# A nanobody against a helical face of Armadillo repeat-containing protein 8

The surface covered by the binder lay toward the C-terminal end of the target sequence, across a few short helices and the tip of the chain. The target was Armadillo repeat-containing protein 8 from rosids, possibly just one domain of it, and the binder was a nanobody (VHH) of 119 residues.

Target sequence: MPTSASTHRPEDLLTRLRSANADADAKLKALREVKNQIIGNRTKKLSYIKLGAVPAVVSVLAATADDCSSVLVQSAAALGSFACGFEAGVQAVLRAGAFPHLLRLLSNSNGKVVSQLI

Starting nanobody: QVKLQESGGGLVQPGGSLRLSCASSVPISRFHFMGWYRQAPGKQRELVAGIVRRYGPYYADSVKGRFTISRDDAKNTVFLQMNSLTTEDTAVYYCNAFTIVRGRLYEYWGQGTQVTVSS

Predicted structure:
């Protein structure tokens, strides 16, 4: 069992996503790394869900200004990755209240990109 | 032209039930989203429930466990079963649907149906 395997611990990434003081670049990097870790990995998806990752990403999506399109897009992409082929991920995204925020994005200049994830 | 027609609104006592229907003039299988918003006087319109193509049913926290959304593709209709109603559910309920074709959003709204929960 690995005890110190990665510099990108899930708890540290989620702390970054939850931080009011983290800038857009820091959030963007954390979102990409979470997505990279969960793609094709049901065990990692479950671990992140248990740590509250899906609500954390929805909070980033909800708190991000409409003109900060890179963070909005990567938040939506991360949610899509949790849900991809994974019923527990689908339910986590639904329970976290993602859809009012995703639907809002479809009505603005980010709508083309977000439509691919719905 | 796509048309959405709501029905089933009305006056009901607290604790009662209503079933809203939204009939579409086109097959509902073409929509990426079909569902319900509501707007109470002086408040912003809010998403209540919807069927999201890739994700299935969505419910706002305020209605979870009380409202059930369903669809009948043969009738081109989406239903909202509303149970255990309270006065805070009083609003105009609007059917909404959209589709996305090559990145372009095509959005449709019904005219609204009044739901009033009052003693």
């Amino acid at each position: 069992m690995p005890t110190s395997a990665s510099t990108h611990r899930p708890e540290d990434l989620l702390t970054r996503l939850r931080s009011a003081n983290a800038d857009a670049d820091a959030k963007l990097k954390a979102l990409r790394e979470v997505k990279n870790q969960i793609i094709g990995n049901r065990t990692k998806k479950l671990s992140y869900i248990k740590l509250g990752a899906v609500p954390a990403v929805v909070s980033v999506l909800a708190a991000t200004a409409d003109d900060c399109s890179s963070v909005l897009v990567q938040s939506a992409a991360a949610l899509g990755s949790f849900a991809c082929g994974f019923e527990a991920g689908v339910q986590a995204v639904l329970r976290a209240g993602a859809f009012p925020h995703l639907l809002r994005l479809l009505s603005n200049s980010n709508g083309k990109v977000v439509s691919q994830l719905i | 032209q796509v048309k959405l027609q709501e029905s089933g609104g009305g006056l009901v006592q607290p604790g009662g039930s209503l079933r809203l229907s939204c009939a579409s003039s086109v097959p509902i299988s073409r929509f990426h989203f079909m569902g319900w918003y509501r707007q109470a006087p002086g408040k912003q319109r809010e998403l209540v429930a919807g069927i999201v193509r890739r994700y299935g049913p969505y419910y706002a926290d305020s209605v979870k466990g009380r409202f059930t959304i369903s669809r009948d593709d043969a009738k081109n209709t989406v239903f909202l079963q509303m149970n255990s109603l309270t006065t805070e559910d009083t609003a105009v309920y609007y059917c909404n649907a959209f589709t996305i074709v090559r990145g372009r959003l095509y959005e449709y709204w019904g005219q609204g149906t009044q739901v009033t929960v009052s003693s």

All structures and outcomes were computed rather than measured, with each effect judged by comparing predicted interfaces. Each variant was made from the best design so far, called the parent. Residues are numbered sequentially along each chain, without an antibody numbering scheme.

## The CDR2 loop

The first variant changed the binder's Pro57 to Ser, in CDR2. The starting design had no reliable placement on the target, so the proline's partners were unknown. The variant underperformed in silico and could not be placed either. Serine frees a backbone that proline restrains, but there were no contacts to show whether that mattered.

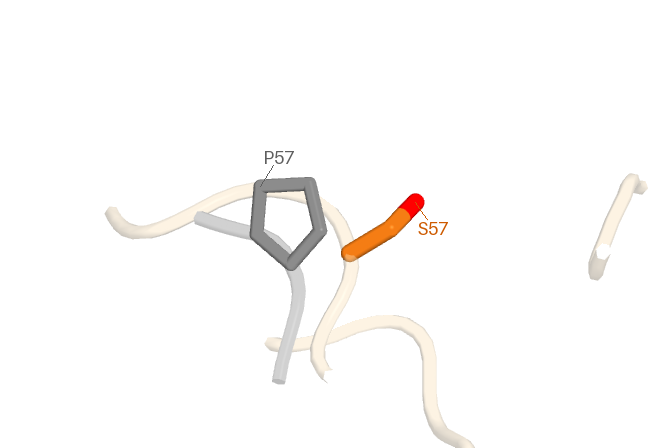
Pro57 to Ser, with the old side chain gray and the new one orange; target residues, blue in close-ups, are too distant to appear here. These views use one predicted model apiece and draw its polar contacts as dashes; the description keeps to bonds found in a majority of the models.

The next swap was Arg54 to Gly, at another CDR2 position with no assignable contacts. It too underperformed the starting design, and the binding mode stayed uncertain. A long, charged side chain had given way to a flexible backbone, and either change could have been responsible.

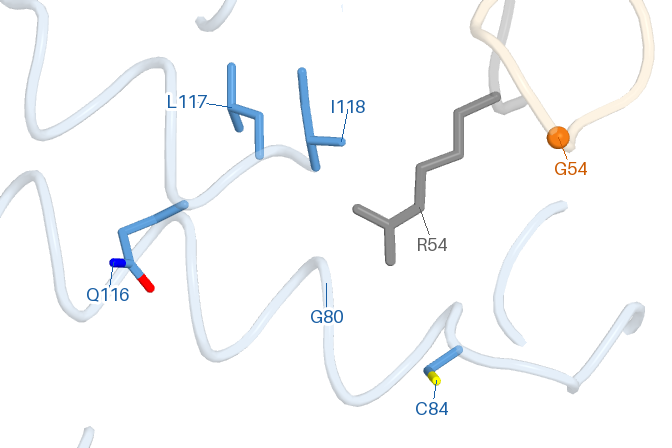
Arg54 to Gly, near target Cys84, Gln116, Leu117 and Ile118.

Changing the binder's Tyr55 to Phe removed the hydroxyl from a ring whose partners were likewise unknown. This variant underperformed in silico. With no dependable geometry to examine, the cause remained open, and the starting design stayed the parent.

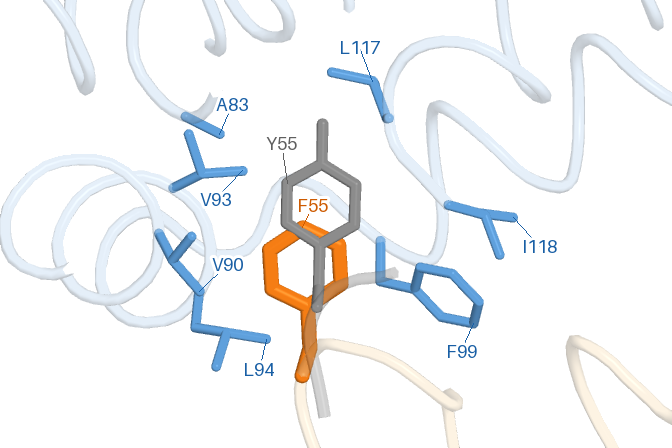
Tyr55 to Phe, with target Val90, Leu94, Phe99 and Leu117 among the residues drawn.

## CDR1 and CDR3

One variant combined His32 to Arg in CDR1 with Leu105 to Thr in CDR3. Neither old residue had known partners. The pair outperformed the starting design by a wide margin in silico, and both swaps were carried forward. The complex now had a credible geometry, in which binder Arg32 hydrogen-bonded to the backbone of target Ser115 and binder Thr105 grazed target Leu106. Arginine's reach may have helped, as may the smaller, more polar threonine, but neither swap was tested alone.

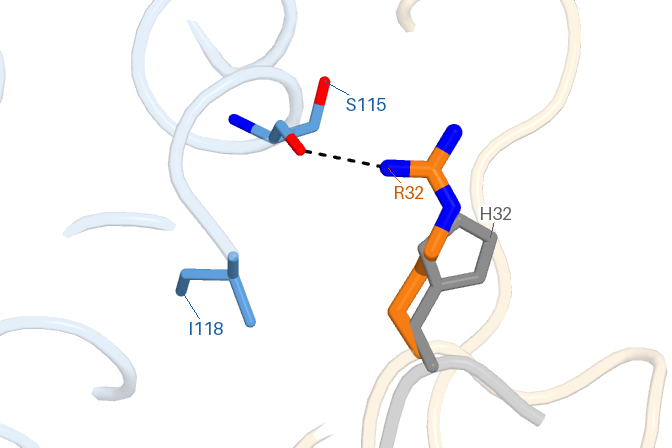
His32 to Arg, beside target Ser115 and Ile118.

## CDR2 against the target's helices

In the new parent, Tyr55 lay against target Ala83, Val90, Val93, Leu94 and Phe99 and hydrogen-bonded to the backbone of target Leu117. Swapping Tyr55 to Leu gave a variant that underperformed badly in silico and had no trustworthy placement. Leucine is nonpolar like this patch, but it is shorter than tyrosine and has neither a flat ring nor a hydroxyl. Hydrophobicity alone was apparently not enough.

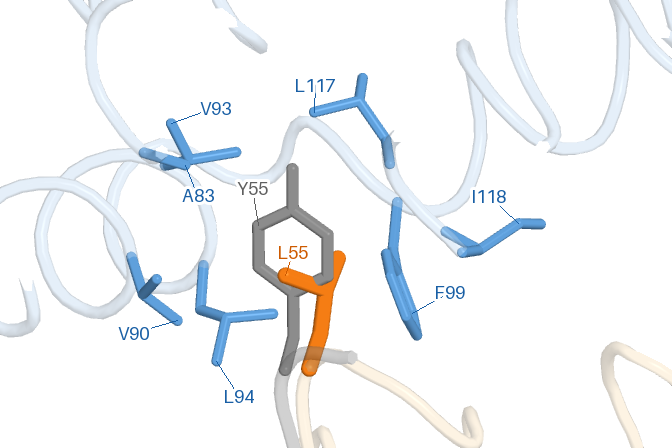
Tyr55 to Leu, among target Ala83, Val90, Val93, Leu94 and Phe99.

Another variant paired Tyr55 to Phe with Tyr58 to Trp. The binder's Tyr55 had occupied the patch just described, while its Tyr58 had rested on target Leu94, Phe99 and Pro100. Together the swaps underperformed the parent.

Binder Phe55 touched target Ala83, Val90, Val93 and Leu102 but made no bond to Leu117, and binder Trp58 kept target Phe99 and Pro100 while leaving Leu94. Elsewhere, binder Phe33 and Val52 gained target Phe99 and Leu106, respectively, whereas binder Leu47 left target Pro100 and binder Arg54 lost its bond to the backbone of target Gln116. The missing hydrogen bonds may have outweighed the new packing, though the cost could not be divided between the swaps.

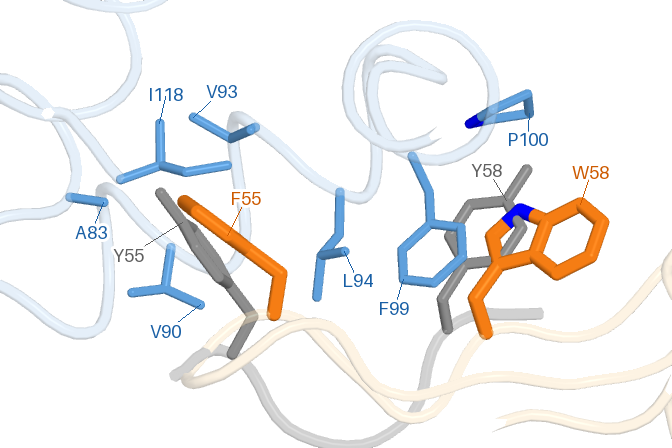
Tyr55 to Phe and Tyr58 to Trp, facing target Val90, Val93, Leu94, Phe99 and Pro100.

Tyr58 to Trp was then made alone, enlarging the ring that lay on target Leu94, Phe99 and Pro100. It also underperformed in silico. Tryptophan retained those partners, but binder Tyr55 lost touch with target Val93, suggesting that the bulkier ring disturbed the seating of its neighbour.

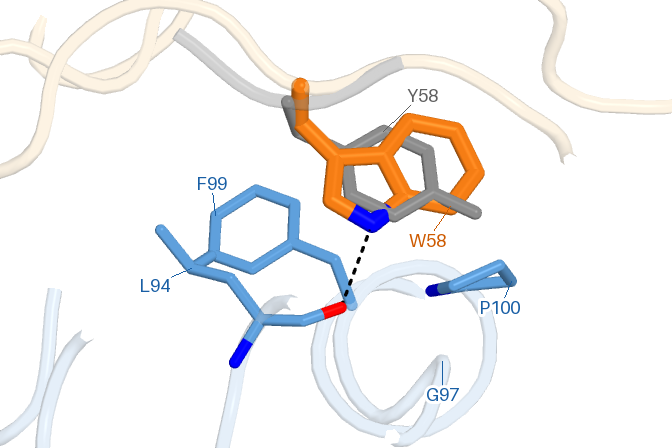
Tyr58 to Trp, against target Leu94, Gly97, Phe99 and Pro100.

Arg54 to Gly was tried on this parent, where the arginine hydrogen-bonded to the backbone of target Gln116 and leaned on target Ile118. The variant underperformed by a large margin, and its position on the target became uncertain. Glycine probably both removed a link to the end of the target chain and loosened the loop carrying the binder's Tyr55.

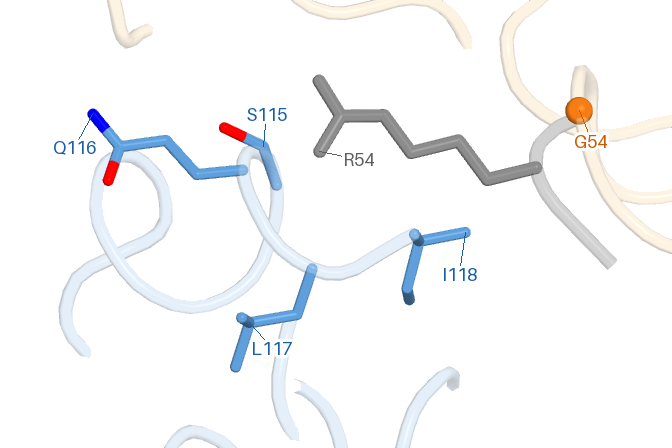
Arg54 to Gly, overlaid on the parent's pose beside target Ser115, Gln116, Leu117 and Ile118.

The swap of Tyr58 to Phe took the hydroxyl off the ring covering target Leu94, Phe99 and Pro100. In silico it underperformed severely, leaving no reliable complex. The contacts did not explain so large an effect, since no hydrogen bond to the target had been assigned to that hydroxyl. A chemically conservative swap can still matter a great deal in a prediction.

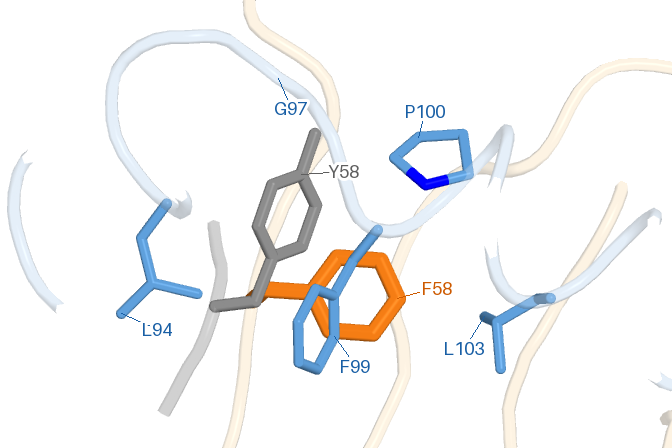
Tyr58 to Phe, near target Leu94, Phe99, Pro100 and Leu103.

Next came Arg54 to Lys, at the binder residue that met target Gln116 and Ile118. This variant roughly matched the parent and was not retained. Lysine reproduced both the backbone hydrogen bond and the packing, so a long side chain with a positive, hydrogen-donating tip seemed sufficient in this setting.

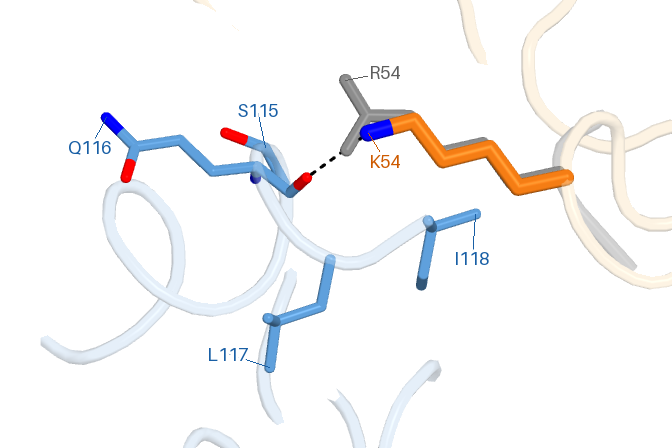
Arg54 to Lys, alongside target Gln116, Leu117 and Ile118.

Tyr55 to Ile put a branched aliphatic group in place of the ring that spanned the target's nonpolar patch and bonded to its Leu117. The result underperformed in silico. Binder Ile55 reached target Val93, Leu94 and Ile118, without the hydrogen bond. Binder Phe33 gained target Phe99, but binder Leu47, Arg54 and Tyr58 lost their respective links to target Pro100, Gln116 and Leu94. The altered shape appeared to unsettle the surrounding interface, although it was unclear why isoleucine cost less than leucine.

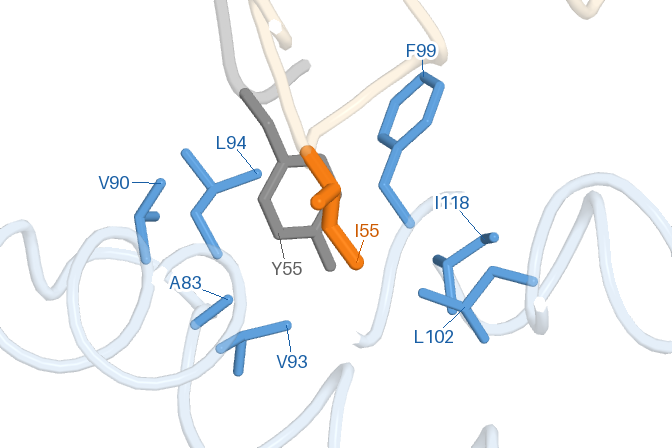
Tyr55 to Ile, with target Val90, Val93, Leu94, Phe99 and Ile118 nearby.

## Around target Ser115 and Phe99

In CDR3, the binder's Ile100 rested against target Ser115. Changing Ile100 to Asn left performance about level in silico, and the parent was kept. Asparagine hydrogen-bonded to that serine, while binder Tyr55 lost its bond to the backbone of target Leu117. The gain and losses may have cancelled. A new hydrogen bond also often brings little net benefit, because both partners must give up bonds to water.

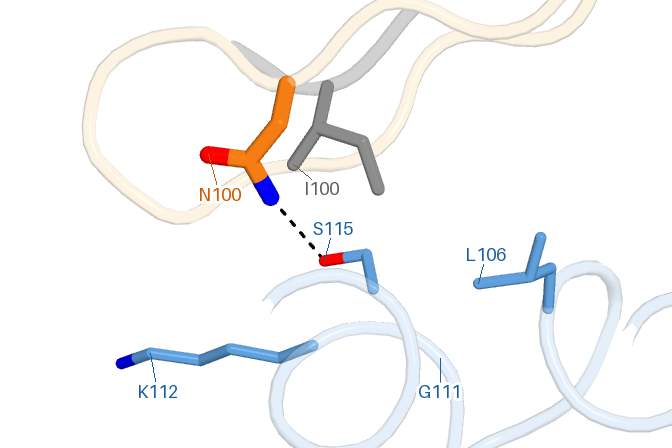
Ile100 to Asn, near target Leu106, Gly111, Lys112 and Ser115.

Back in CDR2, Tyr58 to Arg replaced the ring on target Leu94, Phe99 and Pro100 with a flexible, positive side chain. The variant greatly underperformed the parent and could not be placed with confidence. A plausible reason was that this nonpolar surface offered little to compensate for burying a charge.

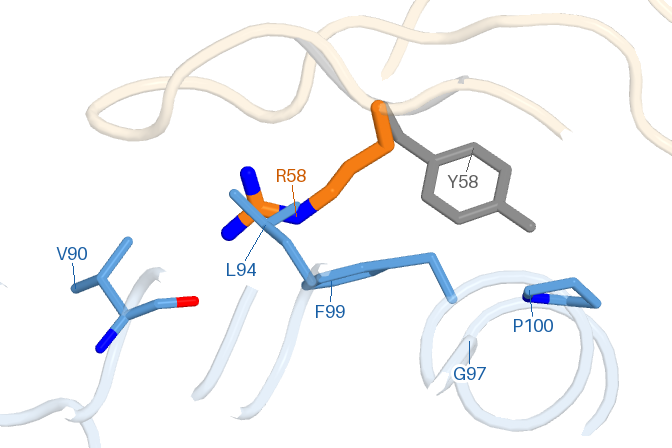
Tyr58 to Arg, superposed on the parent's pose near target Leu94, Phe99 and Pro100.

The binder's Val52, also in CDR2, touched target Phe99. With Val52 to Phe, the design underperformed heavily in silico. The new ring reached target Leu103 and Ile118 as well as Phe99, but binder Tyr58 came away from target Leu94. The rigid ring may have crowded its neighbours; in any case, wider contact by a single residue did not mean a better interface.

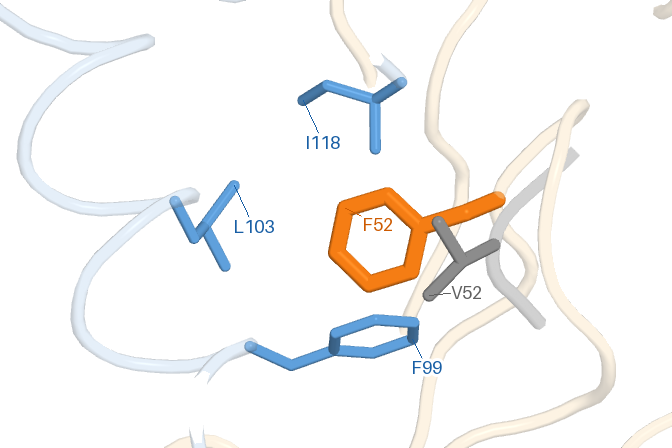
Val52 to Phe, facing target Phe99, Leu103 and Ile118.

Tyr55 to Asn introduced a small amide where the ring had met target Ala83, Val90, Val93, Leu94 and Phe99 and bonded to Leu117. This variant underperformed by a wide margin, with no dependable binding mode. Asparagine can form hydrogen bonds, but it was probably too short and polar to cover the patch. The parent still carried only the swaps at positions 32 and 105.

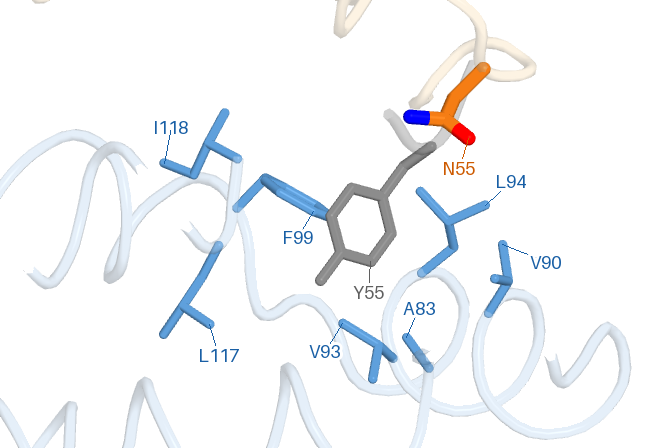
Tyr55 to Asn, laid over the parent's pose among target Val90, Val93, Leu94, Phe99 and Leu117.

## Between target Ile118 and Pro100

In CDR1, Arg32 to Leu exchanged the residue that hydrogen-bonded to the backbone of target Ser115 for a nonpolar one. The variant outperformed the parent in silico and took its place. Binder Leu32 settled against target Ile118, which binder Val52 now reached too. In CDR3, Thr105 gained a hydrogen bond to the backbone of target Leu106, and Glu107 bonded to target Ser107. A compact hydrophobic residue may have let the loops sit more closely, and arginine's bond was evidently dispensable.

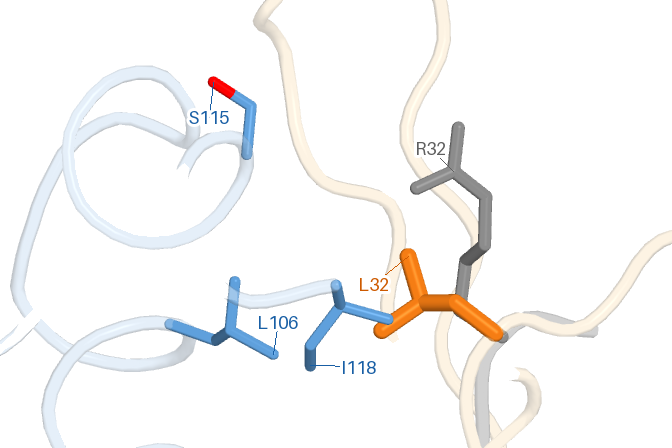
Arg32 to Leu, with target Leu106, Ser115 and Ile118.

Tyr58 to Trp was repeated on the Leu32 parent, whose tyrosine still lay on target Leu94, Phe99 and Pro100. It underperformed here as well. Tryptophan held the same partners, but this time binder Leu47, in the framework, lost contact with target Phe99. The extra bulk again seemed to come at a neighbour's expense.

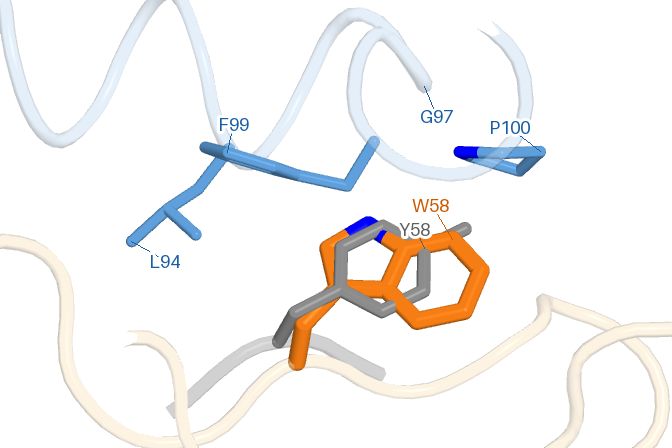
Tyr58 to Trp, beside target Leu94, Gly97, Phe99 and Pro100.

Val52 to Arg placed a long, charged side chain where the binder's valine touched target Phe99 and Ile118. In silico this variant outperformed the parent, and the swap was carried forward. Arginine kept both partners, presumably through its hydrocarbon stem, and the binder shifted on the target.

Binder Arg54 gained a salt bridge with target Glu87 and traded its packing against target Ile118 for a hydrogen bond between their backbones. Binder Phe33 picked up target Phe99, while binder Tyr55 moved off target Ala83 and Val93. The benefit probably came from this rearrangement. Flexible arginine may have fitted where rigid phenylalanine had not, although the two were tested on different parents.

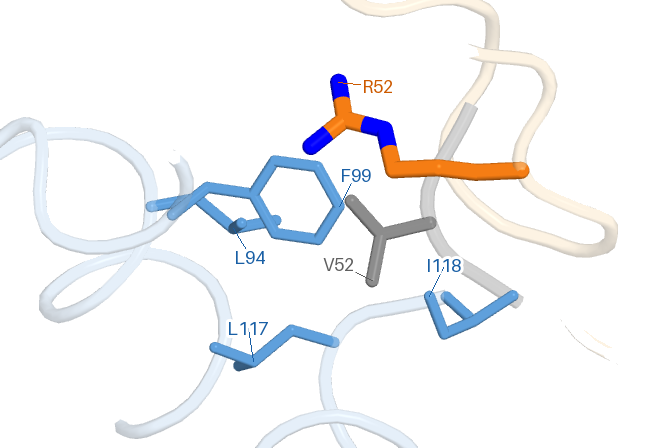
Val52 to Arg, near target Leu94, Phe99, Leu117 and Ile118.

In the shifted complex, the binder's Tyr58 lay on target Phe99 and Pro100. Swapping Tyr58 to Glu produced a variant that underperformed sharply in silico and had no convincing placement. As with arginine at this position, a charged group was probably a poor substitute for a ring on a nonpolar surface.

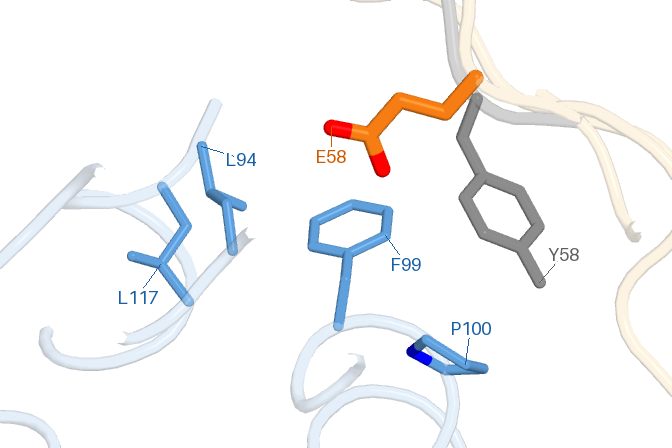
Tyr58 to Glu, overlaid on the parent's pose with target Leu94, Phe99, Pro100 and Leu117.

## The whole interface

The best design overall differed from the start by His32 to Leu, Val52 to Arg and Leu105 to Thr. It far outperformed the starting nanobody in silico, and its interface was predicted with confidence.

Final nanobody: QVKLQESGGGLVQPGGSLRLSCASSVPISRFLFMGWYRQAPGKQRELVAGIRRRYGPYYADSVKGRFTISRDDAKNTVFLQMNSLTTEDTAVYYCNAFTIVRGRTYEYWGQGTQVTVSS

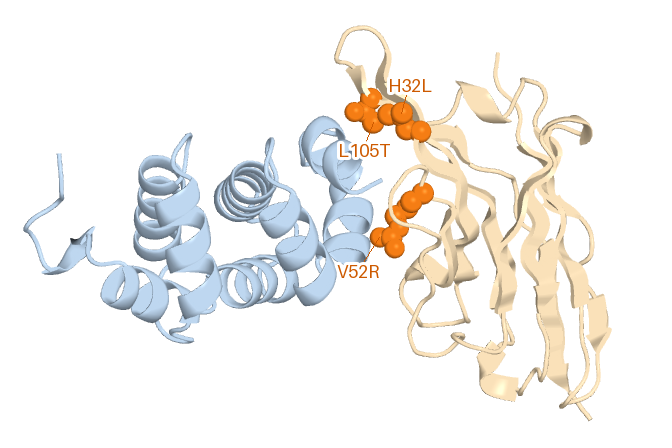
The whole final complex, with the target pale blue, the binder pale orange and the side chains that differ from the start as orange spheres.

The predictions favored a binder that covered the target's nonpolar face and made polar links to its Glu87 and the backbone at its chain end. CDR2 carried much of this interface. Its Tyr55 lay against target Glu87, Val90, Leu94, Leu117 and Ile118, hydrogen-bonding to Glu87 and, backbone to backbone, to Ile118. Its Tyr58 covered target Phe99 and Pro100. Tyrosine was preferred over every replacement tried at both positions.

Binder position 54 favored a long, positive side chain, with lysine matching arginine before the salt bridge to target Glu87 appeared. Position 52 did best with arginine. At position 32, leucine was preferred to arginine, although it was not among the final direct contacts. Position 100 tolerated either isoleucine or asparagine, and the binder's Thr105 was never assessed alone.

Around this core, binder Phe33, Leu47 and Phe98 covered nonpolar surface centred on target Leu103, though none was varied. Binder Ile100 met target Gly111, and binder Thr105 and Glu107 met target Leu106.

The predictions argued against glycine at binder position 54, phenylalanine at 52, aliphatic or small polar residues at 55, and charge or extra bulk at 58. Removing the hydroxyl at 58 was also disfavored, as were phenylalanine at 55 and serine at 57 in the starting design. Above all, they favored keeping Tyr55 and Tyr58 on the target's hydrophobic patch, with long, flexible, positive side chains beside them in CDR2.